# Changing a minibinder at a short-chain dehydrogenase/reductase surface

A phenylalanine sits on a strand of the target, a bacterial short-chain dehydrogenase/reductase, near a helical stretch rich in nonpolar side chains. A 92-residue minibinder is modelled against this surface, pairing its third strand with the target's strand and laying its first helix alongside. All structures and binding effects here are model predictions, and experiments might show otherwise.

Target sequence: MVGSIPTNTPEAAERMKINMRLEAGKIAPFTLALLSEQAKDITGQIFGVRNNEIYLFSQPRPIRTAHNSEGWTVESCVERAIPMLQGSFTPLQLSRDVFPWDPV

Starting binder: MRVTGFAQLLGDNVIVPLRIEQPSKKLPKGEENTVTLVIEIKKEYFDQLIEELKKEVKKLIKKYFKNGGEVERALMNAFDSLQKQFKKLINN

A model of the two together, with the target as the first chain:
């Protein structure tokens, strides 16, 4: 018979503290690397850190355009511009689906 | 140099972009380089992880920075601000 450790014990609290220290150890080094002299000339970049992974995000780019030579009104935006762009909307996803931060 | 964090709730996670602004000789005077580091933290462990980050950052600054006082102050201010933001998010 294998018993489980209760979540409210001193042993569980110590495990939690150790786990958070380990996770901090995954985040802090790259945070400080970005603040170093060697990284001071990096600009315009978006990074992510999770566990042993360091991500570089793509920059936002236009992917579709709606044009109206007559200009846009609130009504024509709703009735024409939004429907013209909706075919290219990203499907609804949870935040983790947008950020592929699975453990590696 | 300046570090600014913004906490956003998204489901069970808090998404934290940390914006780092630093002067650079490669830019026109008065402009700064800007990078963003996105961190995702589980809501239930947010304050605990931030406290451990404060400790780890202080330790690593002593190891790798000769004059790390400005860096330490900027990060501590950002982390303290994030904890205040988080309290508002979970109390509303």
């Amino acid at each position: 018979m294998v018993g489980s450790i209760p979540t409210n014990t001193p042993e569980a609290a110590e495990r939690m503290k150790i786990n958070m220290r380990l996770e901090a150890g995954k985040i802090a080094p790259f945070t400080l690397a970005l603040l170093s002299e060697q990284a001071k000339d990096i600009t315009g970049q978006i990074f992510g850190v999770r566990n042993n992974e360091i991500y570089l995000f793509s920059q936002p780019r236009p992917i579709r355009t709606a044009h109206n030579s007559e200009g846009w009104t609130v009504e024509s935006c709703v009735e024409r511009a939004i429907p013209m762009l909706q075919g290219s909307f990203t499907p609804l996803q949870l935040s983790r689906d947008v950020f592929p931060w699975d453990p590696v | 140099m300046r570090v600014t964090g913004f906490a956003q709730l998204l489901g069970d996670n808090v998404i934290v972009p940390l914006r780092i602004e630093q002067p650079s000789k490669k830019l026109p005077k008065g402009e700064e380089n800007t990078v963003t580091l996105v961190i995702e933290i589980k809501k239930e462990y947010f304050d605990q992880l931030i406290e451990e980050l404060k400790k780890e950052v202080k330790k690593l600054i002593k190891k790798y920075f000769k004059n790390g006082g400005e860096v330490e102050r900027a990060l501590m201010n950002a982390f303290d601000s994030l904890q205040k933001q988080f309290k508002k998010l979970i109390n509303n």

Each design is compared with the parent sequence, the best so far, and its changes are carried forward only if it improves on that parent. Changes are always to the binder, and target residues are marked as such.

## Design 1: E32→I and V57→P

Loop residue E32 has no steady partner, and V57, in the first helix, grazes target A28 and L32. Is predicted binding worse or better with isoleucine and proline here?

Result: Much worse. I32 brushes target T43 and P57 rests against target L32, but binder L49 loses target M20 and E23. Proline lacks the backbone NH that a helix needs, so distortion is a plausible cause.

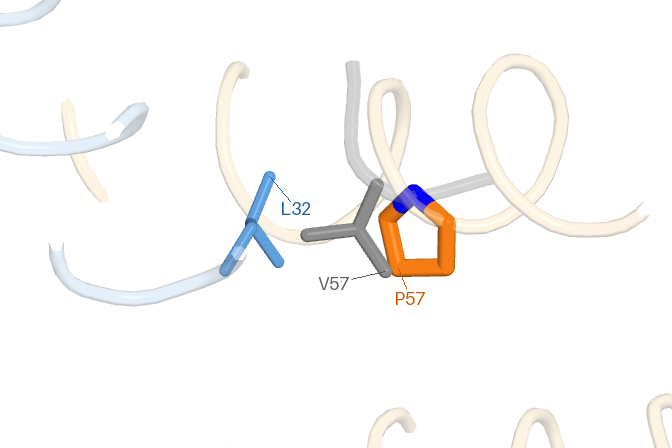
V57→P beside target L32, with the old binder laid onto the new pose; in close-ups the old side chain is gray, the new one orange and target residues blue. Each close-up shows one of several predicted models, with close polar atoms joined by dashes; the discussion ignores those that don't recur across predictions.

## Design 2: I39→L and Y45→F

Strand residue I39 contacts target I27, while loop residue Y45 lies against target M16 and M20. What does this pair of changes do to predicted binding?

Result: Nothing notable. Both side chains keep their partners, although the backbone hydrogen bond from binder V38 to target V49 disappears. The tyrosine hydroxyl seems dispensable beside these methionines.

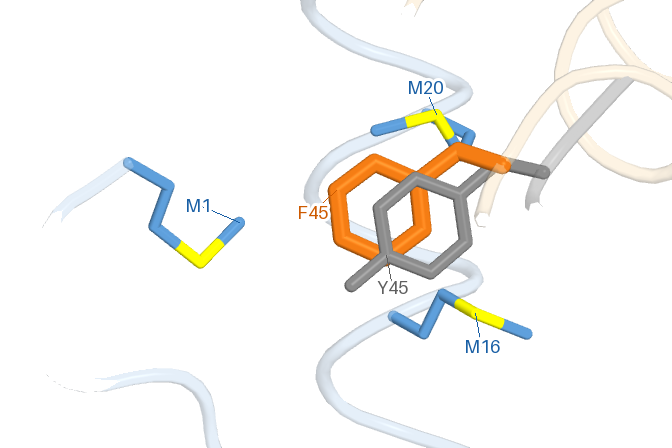
Y45→F with target M1, M16 and M20.

## Design 3: L37→A and V57→A

From the third strand, L37 reaches target F30, T31, L34, F47, G48 and V49, while V57 only skims the target. Does the double alanine variant weaken or strengthen the modelled association?

Result: Weakens it. A37 just reaches target L34 and F47, and A57 makes the same light contacts as valine. The likelier cause is the nonpolar pocket that leucine leaves empty.

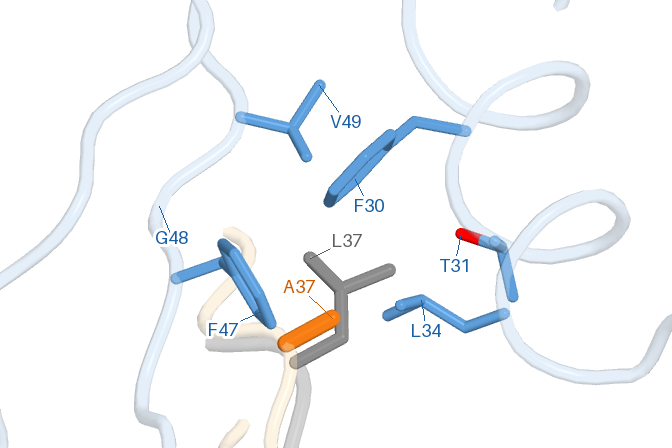
L37→A with target F30, T31, L34, F47, G48 and V49.

## Design 4: I39→L and E56→W

I39 touches target I27, and helix residue E56 lies over target A24, G25 and A28. Is computed binding worse or better with leucine and tryptophan?

Result: Neither; essentially unchanged. W56 covers the same small residues and hydrogen-bonds to the backbone of target R21. L39 keeps its partner, but the V38 bond to target V49 again goes. A large ring apparently fits here without clear benefit.

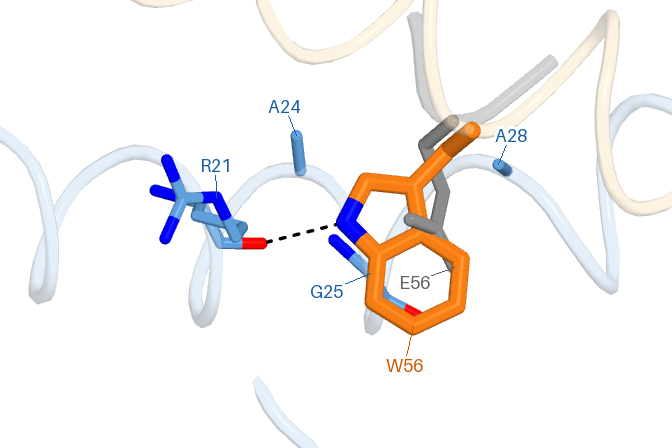
E56→W with target R21, A24, G25 and A28.

## Design 5: E52→R and L60→F

In the first helix, E52 meets target M20 and R21, and L60 covers target A28, P29 and L32. What do these changes do to predicted binding?

Result: They weaken it. R52 puts a positive charge beside target R21, which probably repels it. F60 retains leucine's partners, but binder E56 loses target G25 and A28, so the bulkier ring may also contribute.

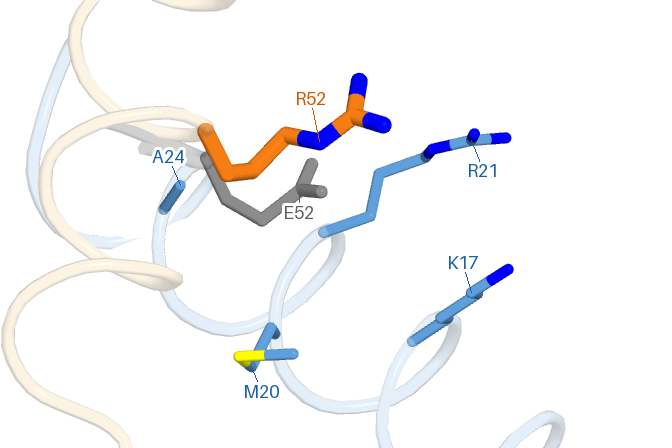
E52→R with target K17, M20, R21 and A24.

## Design 6: K26→R and L37→G

Loop residue K26 forms a salt bridge with target D41, and L37 occupies the pocket beside target F47. Does this variant weaken or strengthen the modelled association?

Result: Weakens it greatly. R26 touches target D41 without a salt bridge, and G37 hardly reaches target F47. Binder V38 and I39 also lose target V49 and I27, respectively. Glycine probably both empties the pocket and loosens the strand.

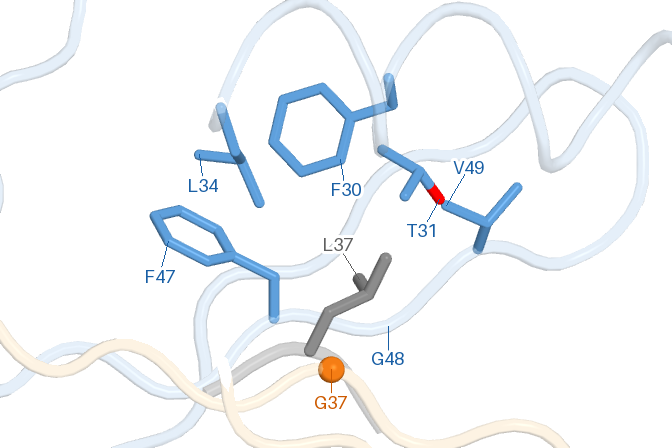
L37→G with target F30, T31, L34, F47, G48 and V49.

## Design 7: L37→D and L60→V

L37 sits among the nonpolar residues around target F30 and F47, and L60 spans target A28, P29 and L32. Is predicted binding worse or better with aspartate and valine?

Result: Worse. D37 hydrogen-bonds to target T31 and touches F30 and L34, but loses the target's strand. The shorter V60 keeps only target L32. The new bond probably cannot repay burying a charge and giving up nonpolar contact.

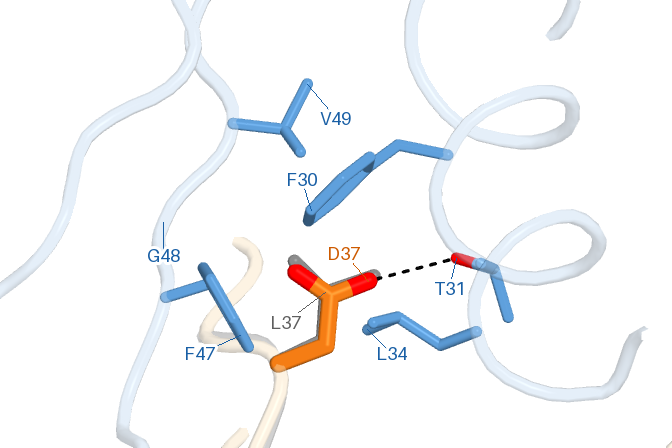
L37→D with target F30, T31, L34, F47, G48 and V49.

## Design 8: L53→V and L75→H

L53, in the first helix, nestles against target A24, I27 and A28. L75, in the second, meets target L35. What do these changes do to predicted binding?

Result: They weaken it greatly. The complex cannot be modelled reliably, so no contacts can explain the loss. Valine is shorter and less suited to helices, and histidine is more polar; either could be responsible.

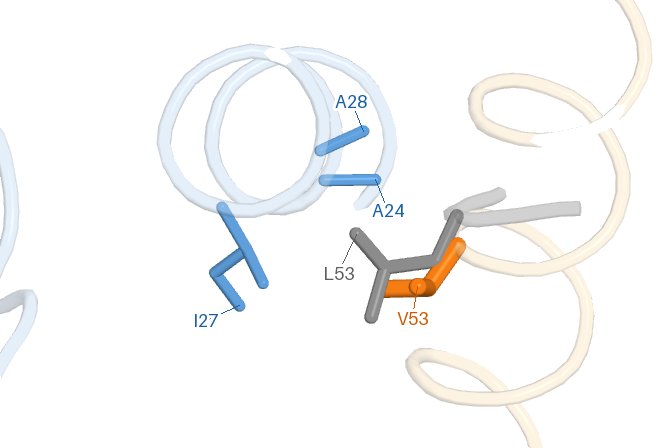
L53→V with target A24, I27 and A28.

## Design 9: E32→Q and L53→Y

E32 has no lasting target contact, whereas L53 meets target A24, I27 and A28. Does this variant weaken or strengthen the computed association?

Result: Does neither. Q32 remains unengaged. Y53 keeps target I27 and A28, loses A24 and hydrogen-bonds to T31. The site seems to accept a larger side chain whose hydroxyl finds a partner.

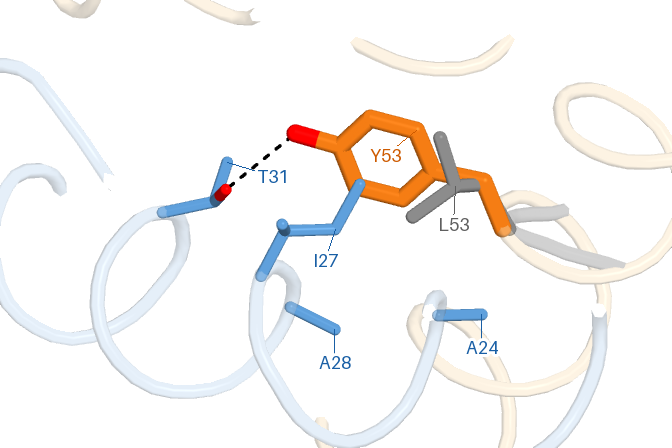
L53→Y with target A24, I27, A28 and T31.

## Design 10: I39→L and L60→M

I39 leans on target I27, and L60 on target A28, P29 and L32. Is predicted binding worse or better with leucine and methionine?

Result: Neither; about the same. Both retain their partners, and flexible methionine seems an adequate substitute for leucine. The V38 bond to target V49 is lost, as in the other designs containing L39.

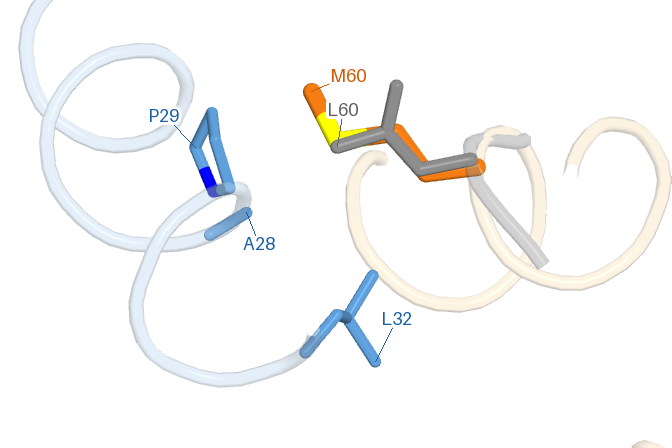
L60→M with target A28, P29 and L32.

## Design 11: I20→Y and E40→D

I20, on the second strand, contacts target L34 and L35. E40, on the third, grazes target E23 and S95. What do these changes do to modelled binding?

Result: Nothing notable; it holds steady. Y20 keeps both leucines and hydrogen-bonds to the backbone of target T31, while D40 bonds to target S95. Binder S24 loses its bond to target D41, perhaps offsetting these gains.

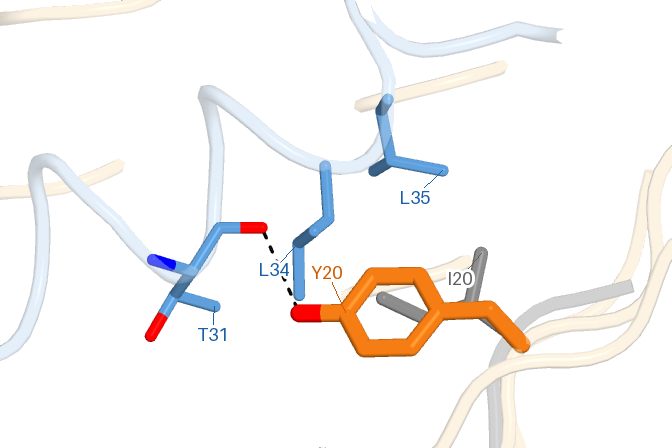
I20→Y with target T31, L34 and L35.

## Design 12: I20→M and L37→A

I20 rests against target L34 and L35, and L37 fills the neighboring pocket. Does this variant weaken or strengthen the predicted association?

Result: Weakens it. M20 preserves isoleucine's contacts, but A37 only brushes target L34 and F47. L37→A has now fared poorly with different companion changes, which points to the emptied pocket.

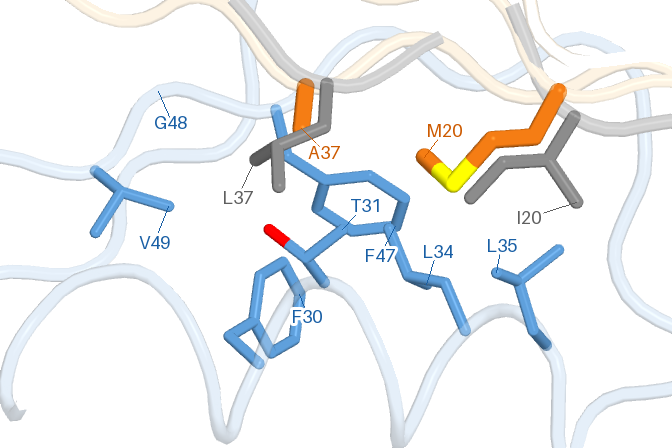
L37→A and I20→M with target F30, T31, L34, L35, F47, G48 and V49.

## Design 13: K26→R and N33→Y

K26 pairs with target D41. Strand residue N33 hydrogen-bonds to the backbone of target K40 and touches D41 and T43. Is computed binding worse or better with arginine and tyrosine?

Result: Worse. R26 keeps the salt bridge this time. Y33 lies against target K40, D41 and T43 without asparagine's hydrogen bond, and binder S24 loses its bond to D41. This polar loop seems to prefer a compact hydrogen-bonding partner.

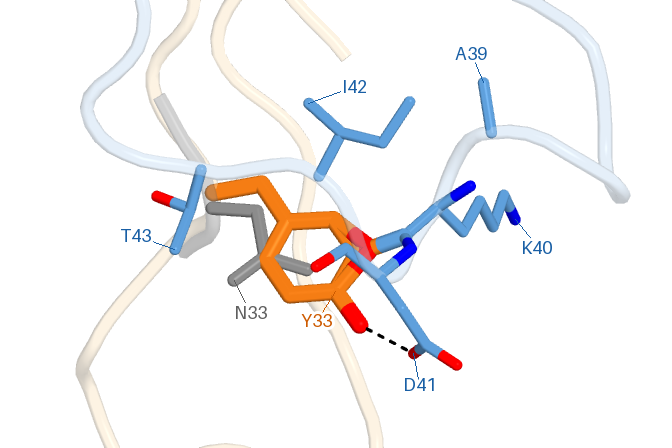
N33→Y with target A39, K40, D41, I42 and T43.

## Design 14: P17→Y and L49→M

P17, on the second strand, has no steady partner. Helix residue L49 contacts target M20, E23 and A24. What do these changes do to predicted binding?

Result: They strengthen it, and this design becomes the parent sequence. M49 keeps leucine's partners, and Y17 just reaches target L92. Binder L10, N13 and I15 now meet target Q93, L94 and L92, respectively, although L37 loses target L34 and V49. Removing proline may let the sheet settle against this loop, but neither change is tested alone.

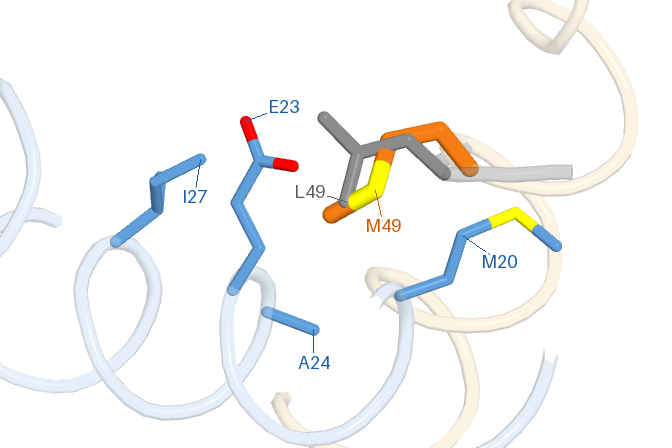
L49→M with target M20, E23, A24 and I27.

## Design 15: K26→E and E40→A

In the new parent, K26 touches target D41, while E40 contacts target L94 and hydrogen-bonds to the side chain and backbone of S95. Does this variant weaken or strengthen the modelled association?

Result: Weakens it. E26 brings like charge near target D41. A40 touches target W101 but loses the bonds to S95, and binder L10, N13 and I15 lose contacts with target L92 or L94. Repulsion and a lost anchor are both plausible causes.

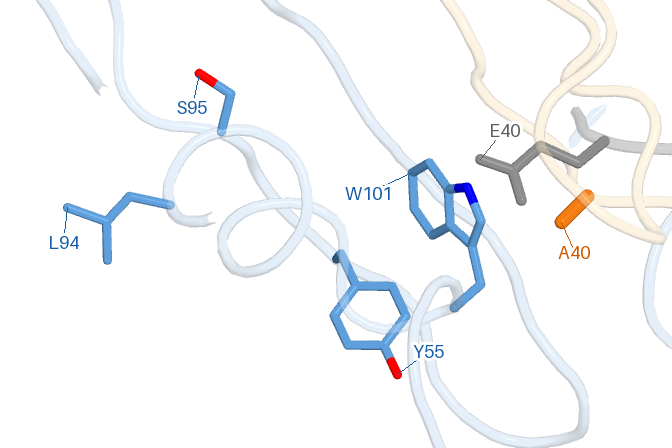
E40→A with target Y55, L94, S95 and W101.

## Design 16: S24→Y and N33→V

Loop residue S24 hydrogen-bonds to target D41, and N33 to target T43 and the backbone of K40. Is predicted binding worse or better with tyrosine and valine?

Result: Much worse. Y24 lies against target K40 and D41, and V33 against T43, but neither forms a hydrogen bond. Contacts with target L92, Q93 and L94 also drop away. Nonpolar contact seems a poor replacement for these polar links.

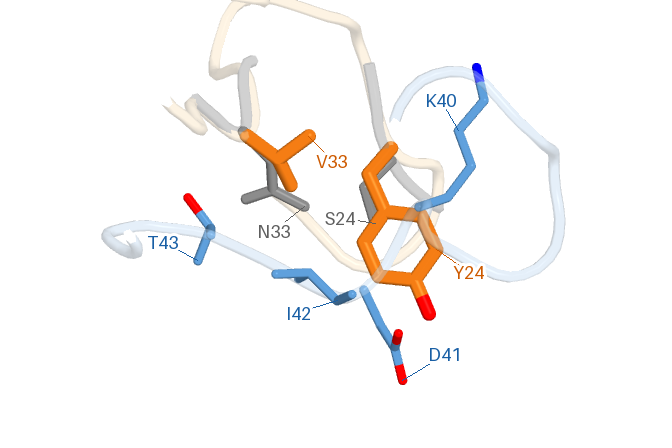
N33→V and S24→Y with target K40, D41, I42 and T43.

## Design 17: L18→V and L60→I

Strand residue L18 skims target T31, and L60 covers target A28, P29 and L32. What do these changes do to computed binding?

Result: They weaken it. V18 has no steady partner, I60 keeps leucine's partners, and binder Y45 loses target M16. These small differences do not clearly explain the decline, though isoleucine's branching near the backbone may suit the helix less well.

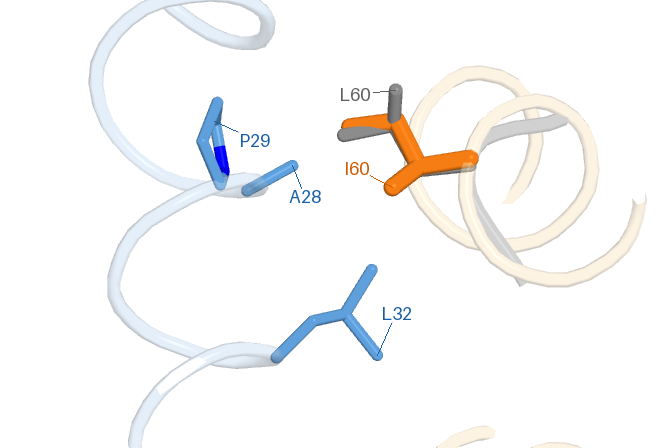
L60→I with target A28, P29 and L32.

## Design 18: N13→Y and Q48→M

N13, on the second strand, contacts target L94, and helix residue Q48 contacts target M20. Does this variant weaken or strengthen the predicted association?

Result: Strengthens it, and both changes are kept. Y13 lies against target L94 and R96, while M48 only grazes target M16. An aromatic ring suits both leucine and arginine, making Y13 a plausible contributor, although its effect is not isolated.

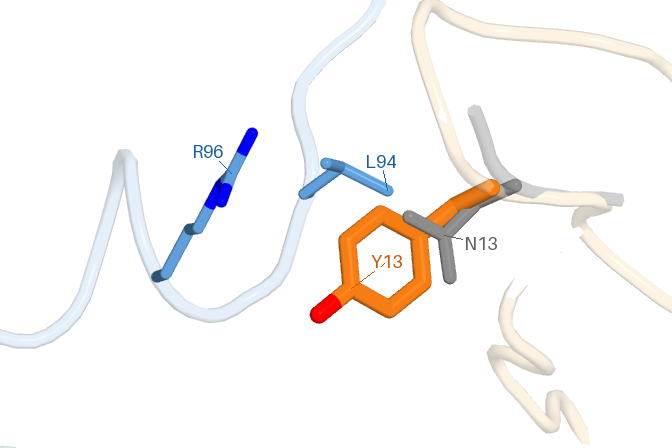
N13→Y with target L94 and R96.

## What the predictions favor

Design 18 is the best overall. It carries N13→Y, P17→Y, Q48→M and L49→M, has a confidently modelled interface, and is predicted to bind far better than the starting binder.

Final binder: MRVTGFAQLLGDYVIVYLRIEQPSKKLPKGEENTVTLVIEIKKEYFDMMIEELKKEVKKLIKKYFKNGGEVERALMNAFDSLQKQFKKLINN

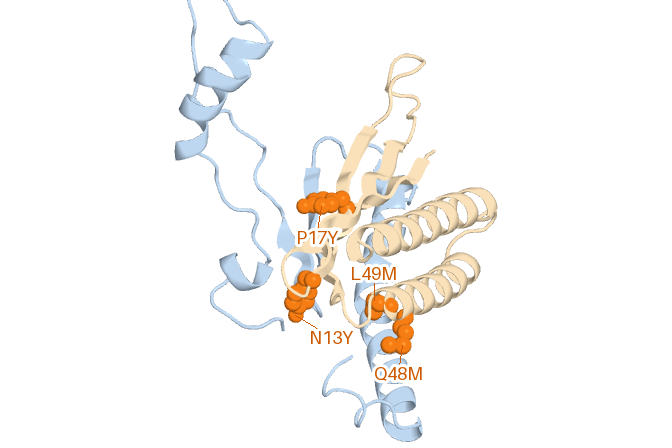
The final complex, with the target pale blue, the binder pale orange and side chains that differ from the start as orange spheres.

Because every design combines changes, preferences at single positions are inferences. The models favor a binder whose residues 34 to 38 pair with the target's strand, with leucine at 37 filling the pocket by target F30 and F47. Nonpolar side chains at binder 49, 53 and 60 suit the target's helical face, as do those at 20 and 75 around target L35. Tyrosine is tolerated at 20 and 53, and methionine at 60.

The polar edge favors serine at binder 24, lysine at 26 and asparagine at 33, facing target K40, D41 and T43. The best designs also engage target L92 to R96, using nonpolar or aromatic residues at binder 10, 13 and 15 and a hydrogen-bonding glutamate at 40.

The predictions argue against small or charged residues at 37, proline in the first helix, like charges beside target R21 or D41, and trading the polar edge's hydrogen bonds for bulk.